Client: The target is a TetR family transcriptional regulator C-terminal domain-containing protein from unclassified Streptomyces.

Target sequence: MWGGDRNEENPRAGRRFAPAYIAPVTAFDRLGNVYRRALYNQAHPEPIALYSVLLCEATSTNHPAHDYFAARYTRVLDTVAAQVRDFQEQGLFRSDLDPEAEAAWFTALWDGLQVHALYADSGAIPEQLLRGLDELVADSVPADRRVRALTASP

Starting minibinder: MSLAEEMLYTIQNGDEEEFEKMKKILAEKDETLSKIFDIVLELRDKKGKNISIDDFLDVLFPQYFGF

Consultant: Every structure and mutation effect here is inferred by computation rather than measured.

Client: Evaluate the effect of the binder mutation Q63F on affinity.

Consultant: No discernible effect is predicted. Neither the starting design nor this helix 4 variant settles into a credible pose, so there are no contacts to compare.

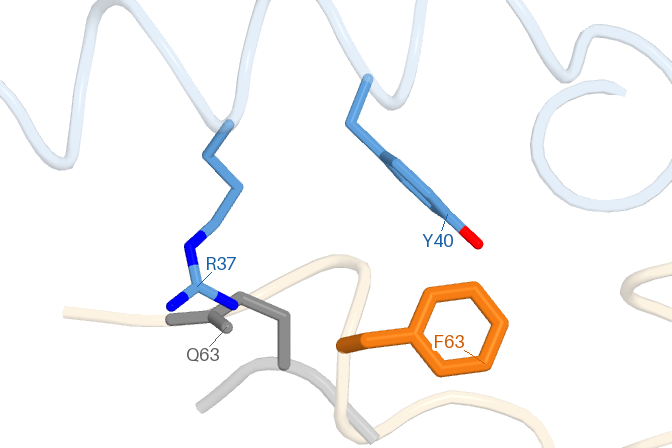
Q63F near target R37 and Y40, with the old side chain gray, the new one orange and target residues blue. Throughout, dashed lines are the polar contacts of just the one model drawn; the text goes by what most predictions agree on, which may be fewer bonds.

Client: Any binding benefit from M7T/L57W/F67Q?

Consultant: None. It's a predicted liability. The mutations fall in helix 1, helix 4 and the tail, but with the pose still uncertain, none can be singled out.

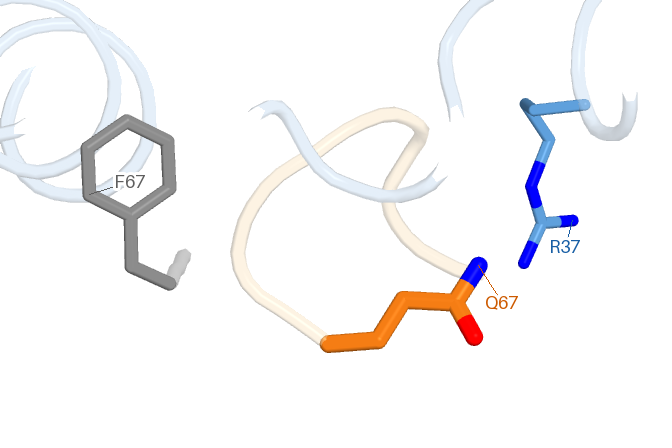
F67Q near target R37.

Client: Does L57R retain, exceed or fall short of the starting design's binding?

Consultant: It falls short in the prediction. A hydrophobic side chain in helix 4 becomes charged, but there is no reliable pose to explain the loss.

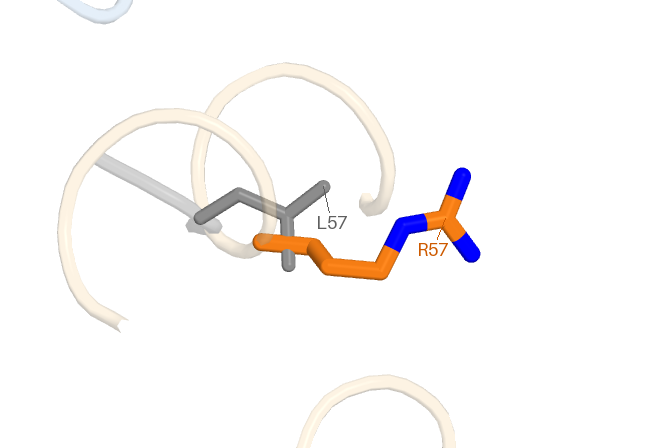
L57R, with no target residue close enough to draw.

Client: What does D30V do to affinity?

Consultant: Predicted affinity decreases. The loop between helices 2 and 3 loses an acid, and the binder's placement remains unresolved.

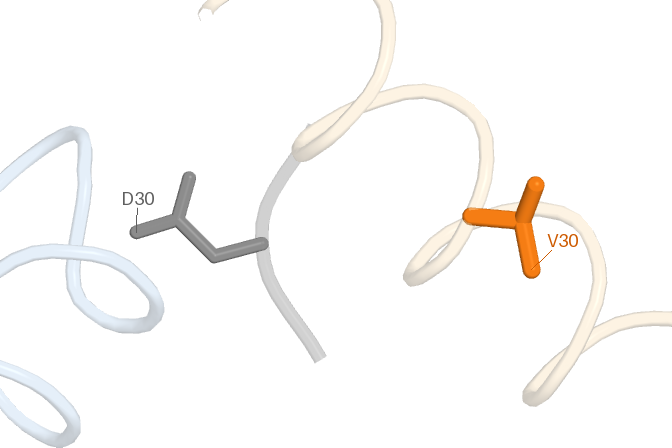
D30V, with no target residue nearby.

Client: Any benefit from P62E?

Consultant: Yes, a predicted benefit, making this candidate the incumbent. The binder now finds a pose, although its E62 makes no consistent target contact. Proline cannot donate a backbone hydrogen bond, so replacing it may let helix 4 take a better shape.

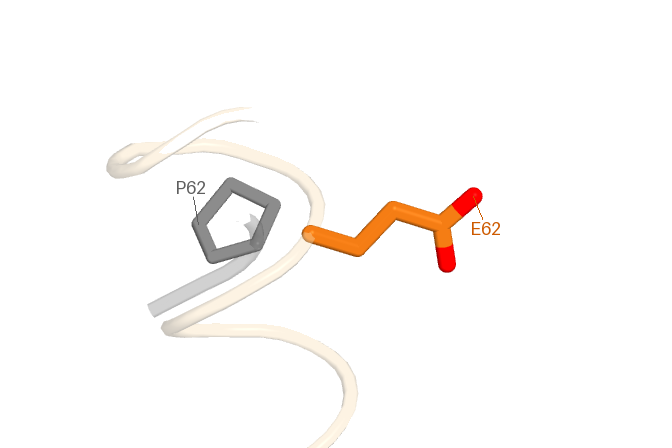
P62E, with no target residue within drawing range.

Client: With E62 in place, how does Q63F compare with the incumbent?

Consultant: It exceeds the incumbent's predicted binding and is kept. Binder Q63 had no stable contact, whereas F63 nestles among target F17, Y40, N41, H44, P47 and I48, its backbone hydrogen-bonding to R37. The ring plausibly suits this largely aromatic and nonpolar pocket. The pose also shifts: binder Y64 leaves target R37 and Y40, while binder T32 reaches F17 and H44. The same mutation did nothing earlier, so it seems to need P62E first.

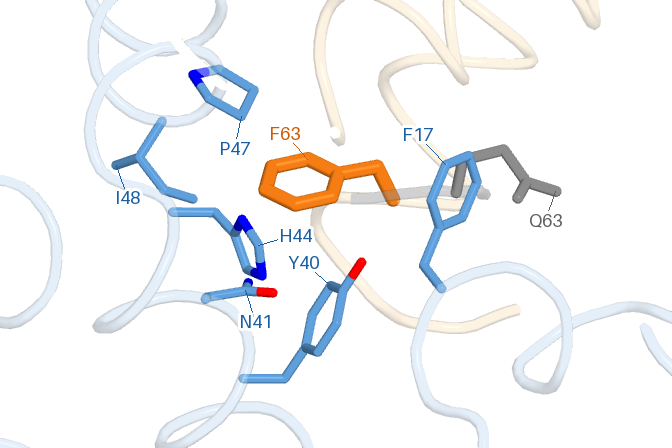
Q63F among target F17, Y40, N41, H44, P47 and I48.

Client: Evaluate the effect of F67L.

Consultant: Predicted affinity is about the same, so F67 stays. This tail residue only grazes target V76, and leucine only grazes W2 and A13. A salt bridge from binder D58 to target R72 disappears at no evident cost.

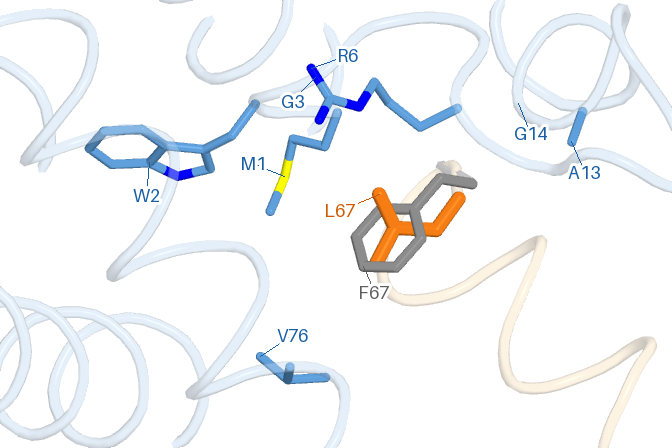
F67L with target W2, A13 and V76.

Client: Does L60E bring any benefit?

Consultant: None. It's a large predicted liability. Binder L60, in helix 4, rests against target L50 and Y51, and with glutamate no credible pose remains. Burying a charge against that hydrophobic surface is probably too costly.

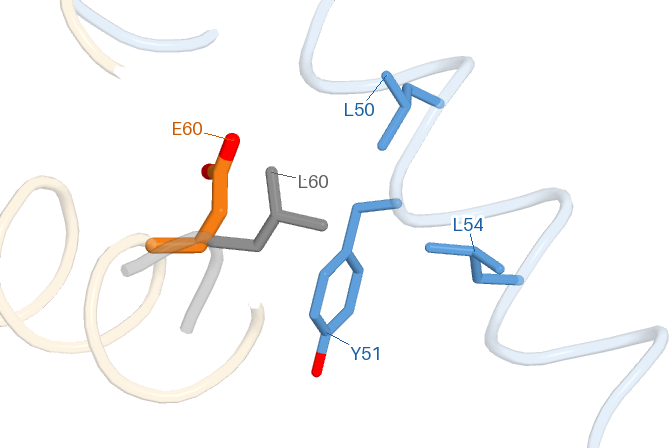
L60E beside target L50, Y51 and L54.

Client: Where does K29R/I39S/F67L stand against the incumbent?

Consultant: Far short of it in predicted binding. Binder R29 adds a salt bridge to target E46, and L67 touches W2. But S39, in helix 3, gives up isoleucine's packing on target R16 and F17, and binder T32 also loses F17. Since F67L alone was neutral, the smaller, polar serine is the likeliest cause, though it isn't isolated.

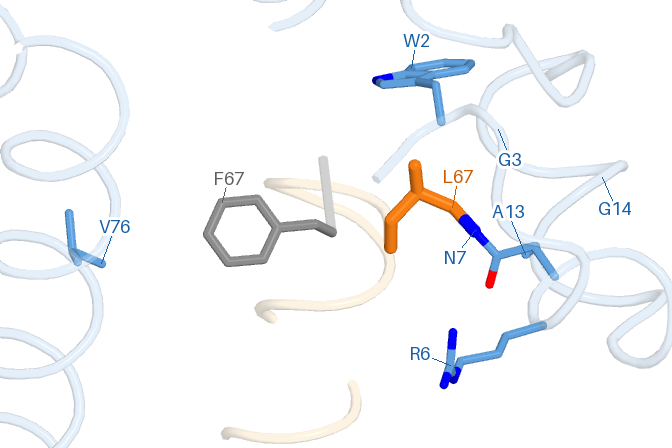
F67L near target W2, A13 and V76.

Client: How does K29R/K47N/F61H affect affinity?

Consultant: Predicted affinity increases sharply, and all three mutations carry forward. In helix 2, binder R29 keeps lysine's packing on target E46 and adds a salt bridge. In helix 4, H61 gives up phenylalanine's contacts with target R72 and V76, but stays against Y51 and hydrogen-bonds to it. Binder position 47 makes no lasting contact either way. Elsewhere, binder M7, L8 and I36 gain packing on target L50, L54 and P47, respectively, while L3 and A4 leave L50. The new polar pairings may help, but no single mutation can take the credit.

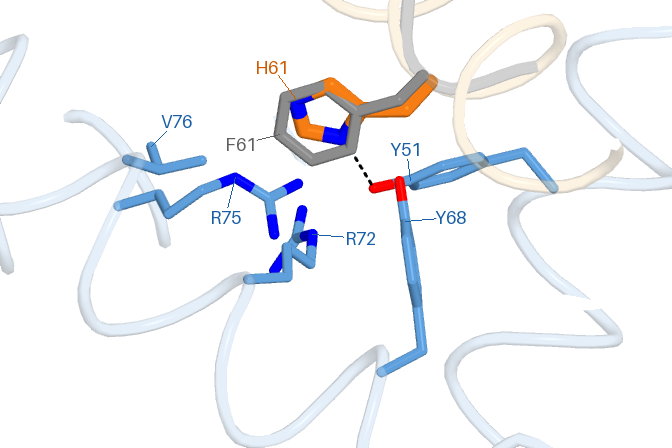
F61H with target Y51, Y68, R72 and V76.

Client: Any gain from E62P/F63W/F67A?

Consultant: None. The predicted loss is large, and the pose becomes unreliable. In the incumbent, E62 touches target A13, F63 fills its pocket, and F67 now lies on target V76 and T79. Proline may distort the helix, tryptophan may crowd the pocket, and alanine offers less surface, but these effects can't be separated.

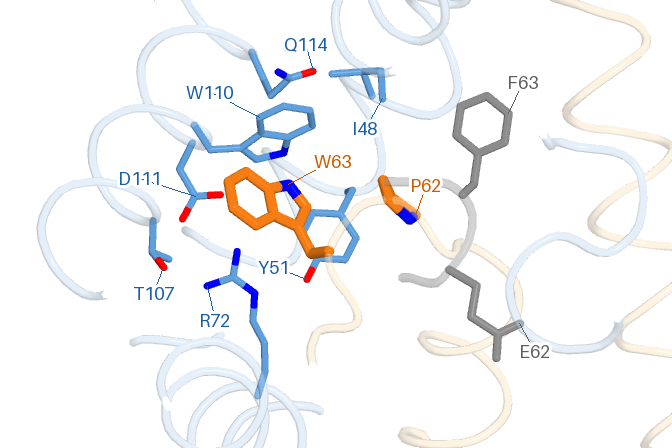
F63W and E62P with target I48, Y51, W110 and D111.

Client: Determine how D30L compares with the incumbent.

Consultant: Its predicted binding falls far short. Binder D30 lies against target E46, and with leucine there is no dependable pose. That contact alone doesn't explain it. Valine also hurt here, so the loop may need aspartate, which often caps the start of a helix.

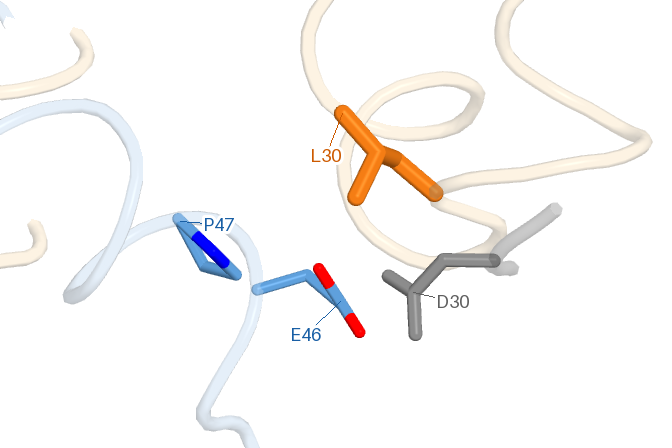
D30L beside target E46 and P47.

Client: Evaluate the effect of A4D.

Consultant: No discernible change in predicted affinity, so A4 stays. In helix 1, alanine touches target L54. Aspartate keeps that contact and adds V53, but sits near the like-charged E57, perhaps cancelling any gain.

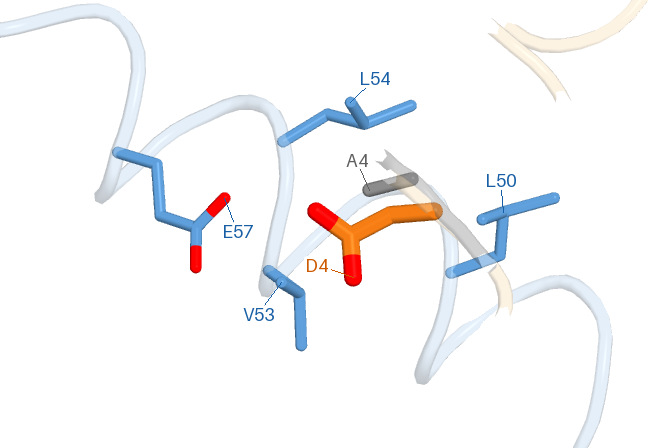
A4D with target L50, V53, L54 and E57.

Client: Is there a benefit from I53L/Y64R/F67L?

Consultant: No, it's a major predicted liability. Binder Y64, in helix 4, packs against target I48, Y51, W110, D111 and Q114, hydrogen-bonding to D111 and, through the backbone, N41. Arginine makes a salt bridge to D111 and a hydrogen bond to Q114, but loses I48 and N41. Binder L53 keeps target P64 and adds A65, while L67 loses T79 and only brushes V76. The site may prefer an aromatic ring to a charge at 64, though the other mutations could contribute.

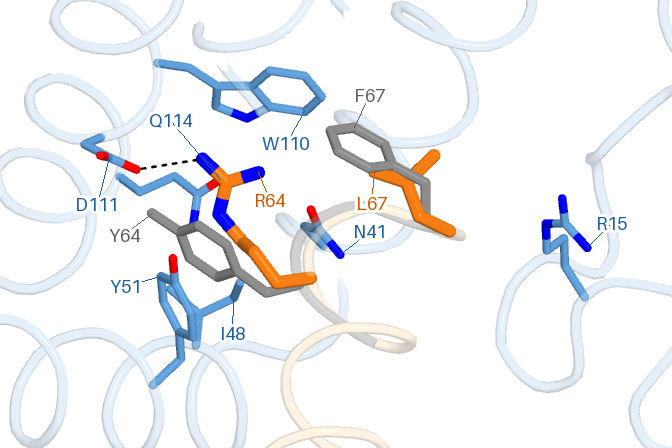
Y64R and F67L with target N41, I48, Y51, W110, D111 and Q114.

Client: Does A4M retain, exceed or fall short of the incumbent's binding?

Consultant: It is predicted to fall far short. Methionine adds target L50 to alanine's contact with L54, and binder E62 gains a salt bridge to target R16, so the contacts don't explain the drop. Since the shorter aspartate was tolerated, length may be the problem.

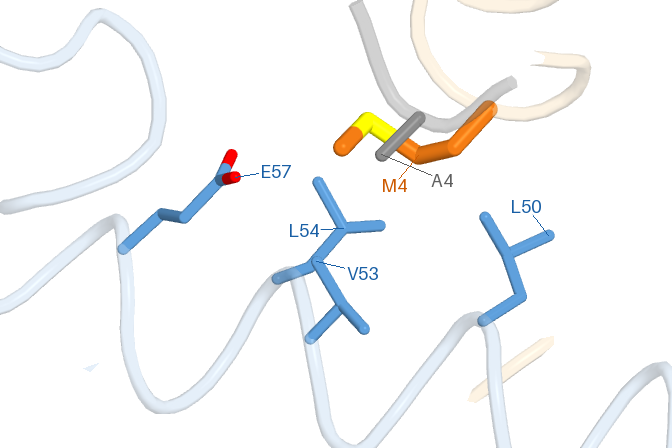
A4M with target L50, V53, L54 and E57.

Client: What is the effect of L33K?

Consultant: Predicted affinity decreases. Binder L33, in helix 3, sits on target E46 and P47, whereas lysine moves to L50 without pairing with the acid. Helix 1 gains contacts, but binder R29 and D30 lose their salt bridge and packing with E46, and T32 loses P47. Leucine probably helps hold this region in place.

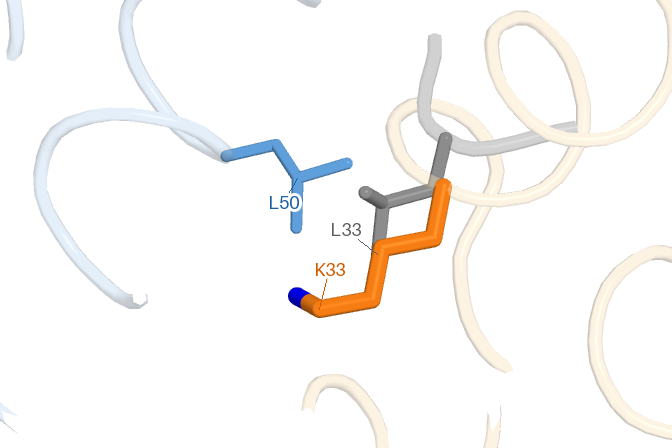
L33K beside target L50.

Client: Which design is best overall?

Consultant: The one carrying K29R/K47N/F61H/P62E/Q63F, with a confidently modelled interface and far better predicted binding than the start.

Final sequence: MSLAEEMLYTIQNGDEEEFEKMKKILAERDETLSKIFDIVLELRDKNGKNISIDDFLDVLHEFYFGF

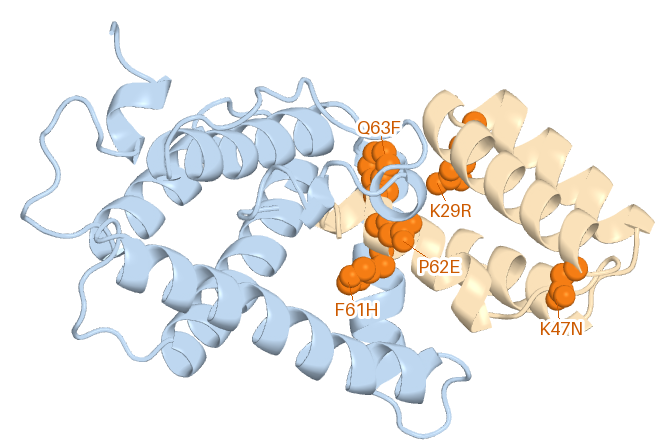
The final complex, with the target pale blue, the binder pale orange and the changed side chains as orange spheres.

Client: What does this target want from a binder?

Consultant: The predictions favor an interface built on helix 4, with phenylalanine at binder position 63 in the target's F17/Y40/P47/I48 pocket and leucine at 60 against L50 and Y51. With less certainty, they favor tyrosine at 64 by target W110 and D111, and histidine at 61 hydrogen-bonding to Y51. Support comes from hydrophobic side chains at binder positions 33 and 39, covering target P47 and F17, and probably from arginine at 29 pairing with E46. They disfavor proline at 62, charges at 33 or 60, hydrophobic replacements for D30, and a long side chain such as methionine at 4.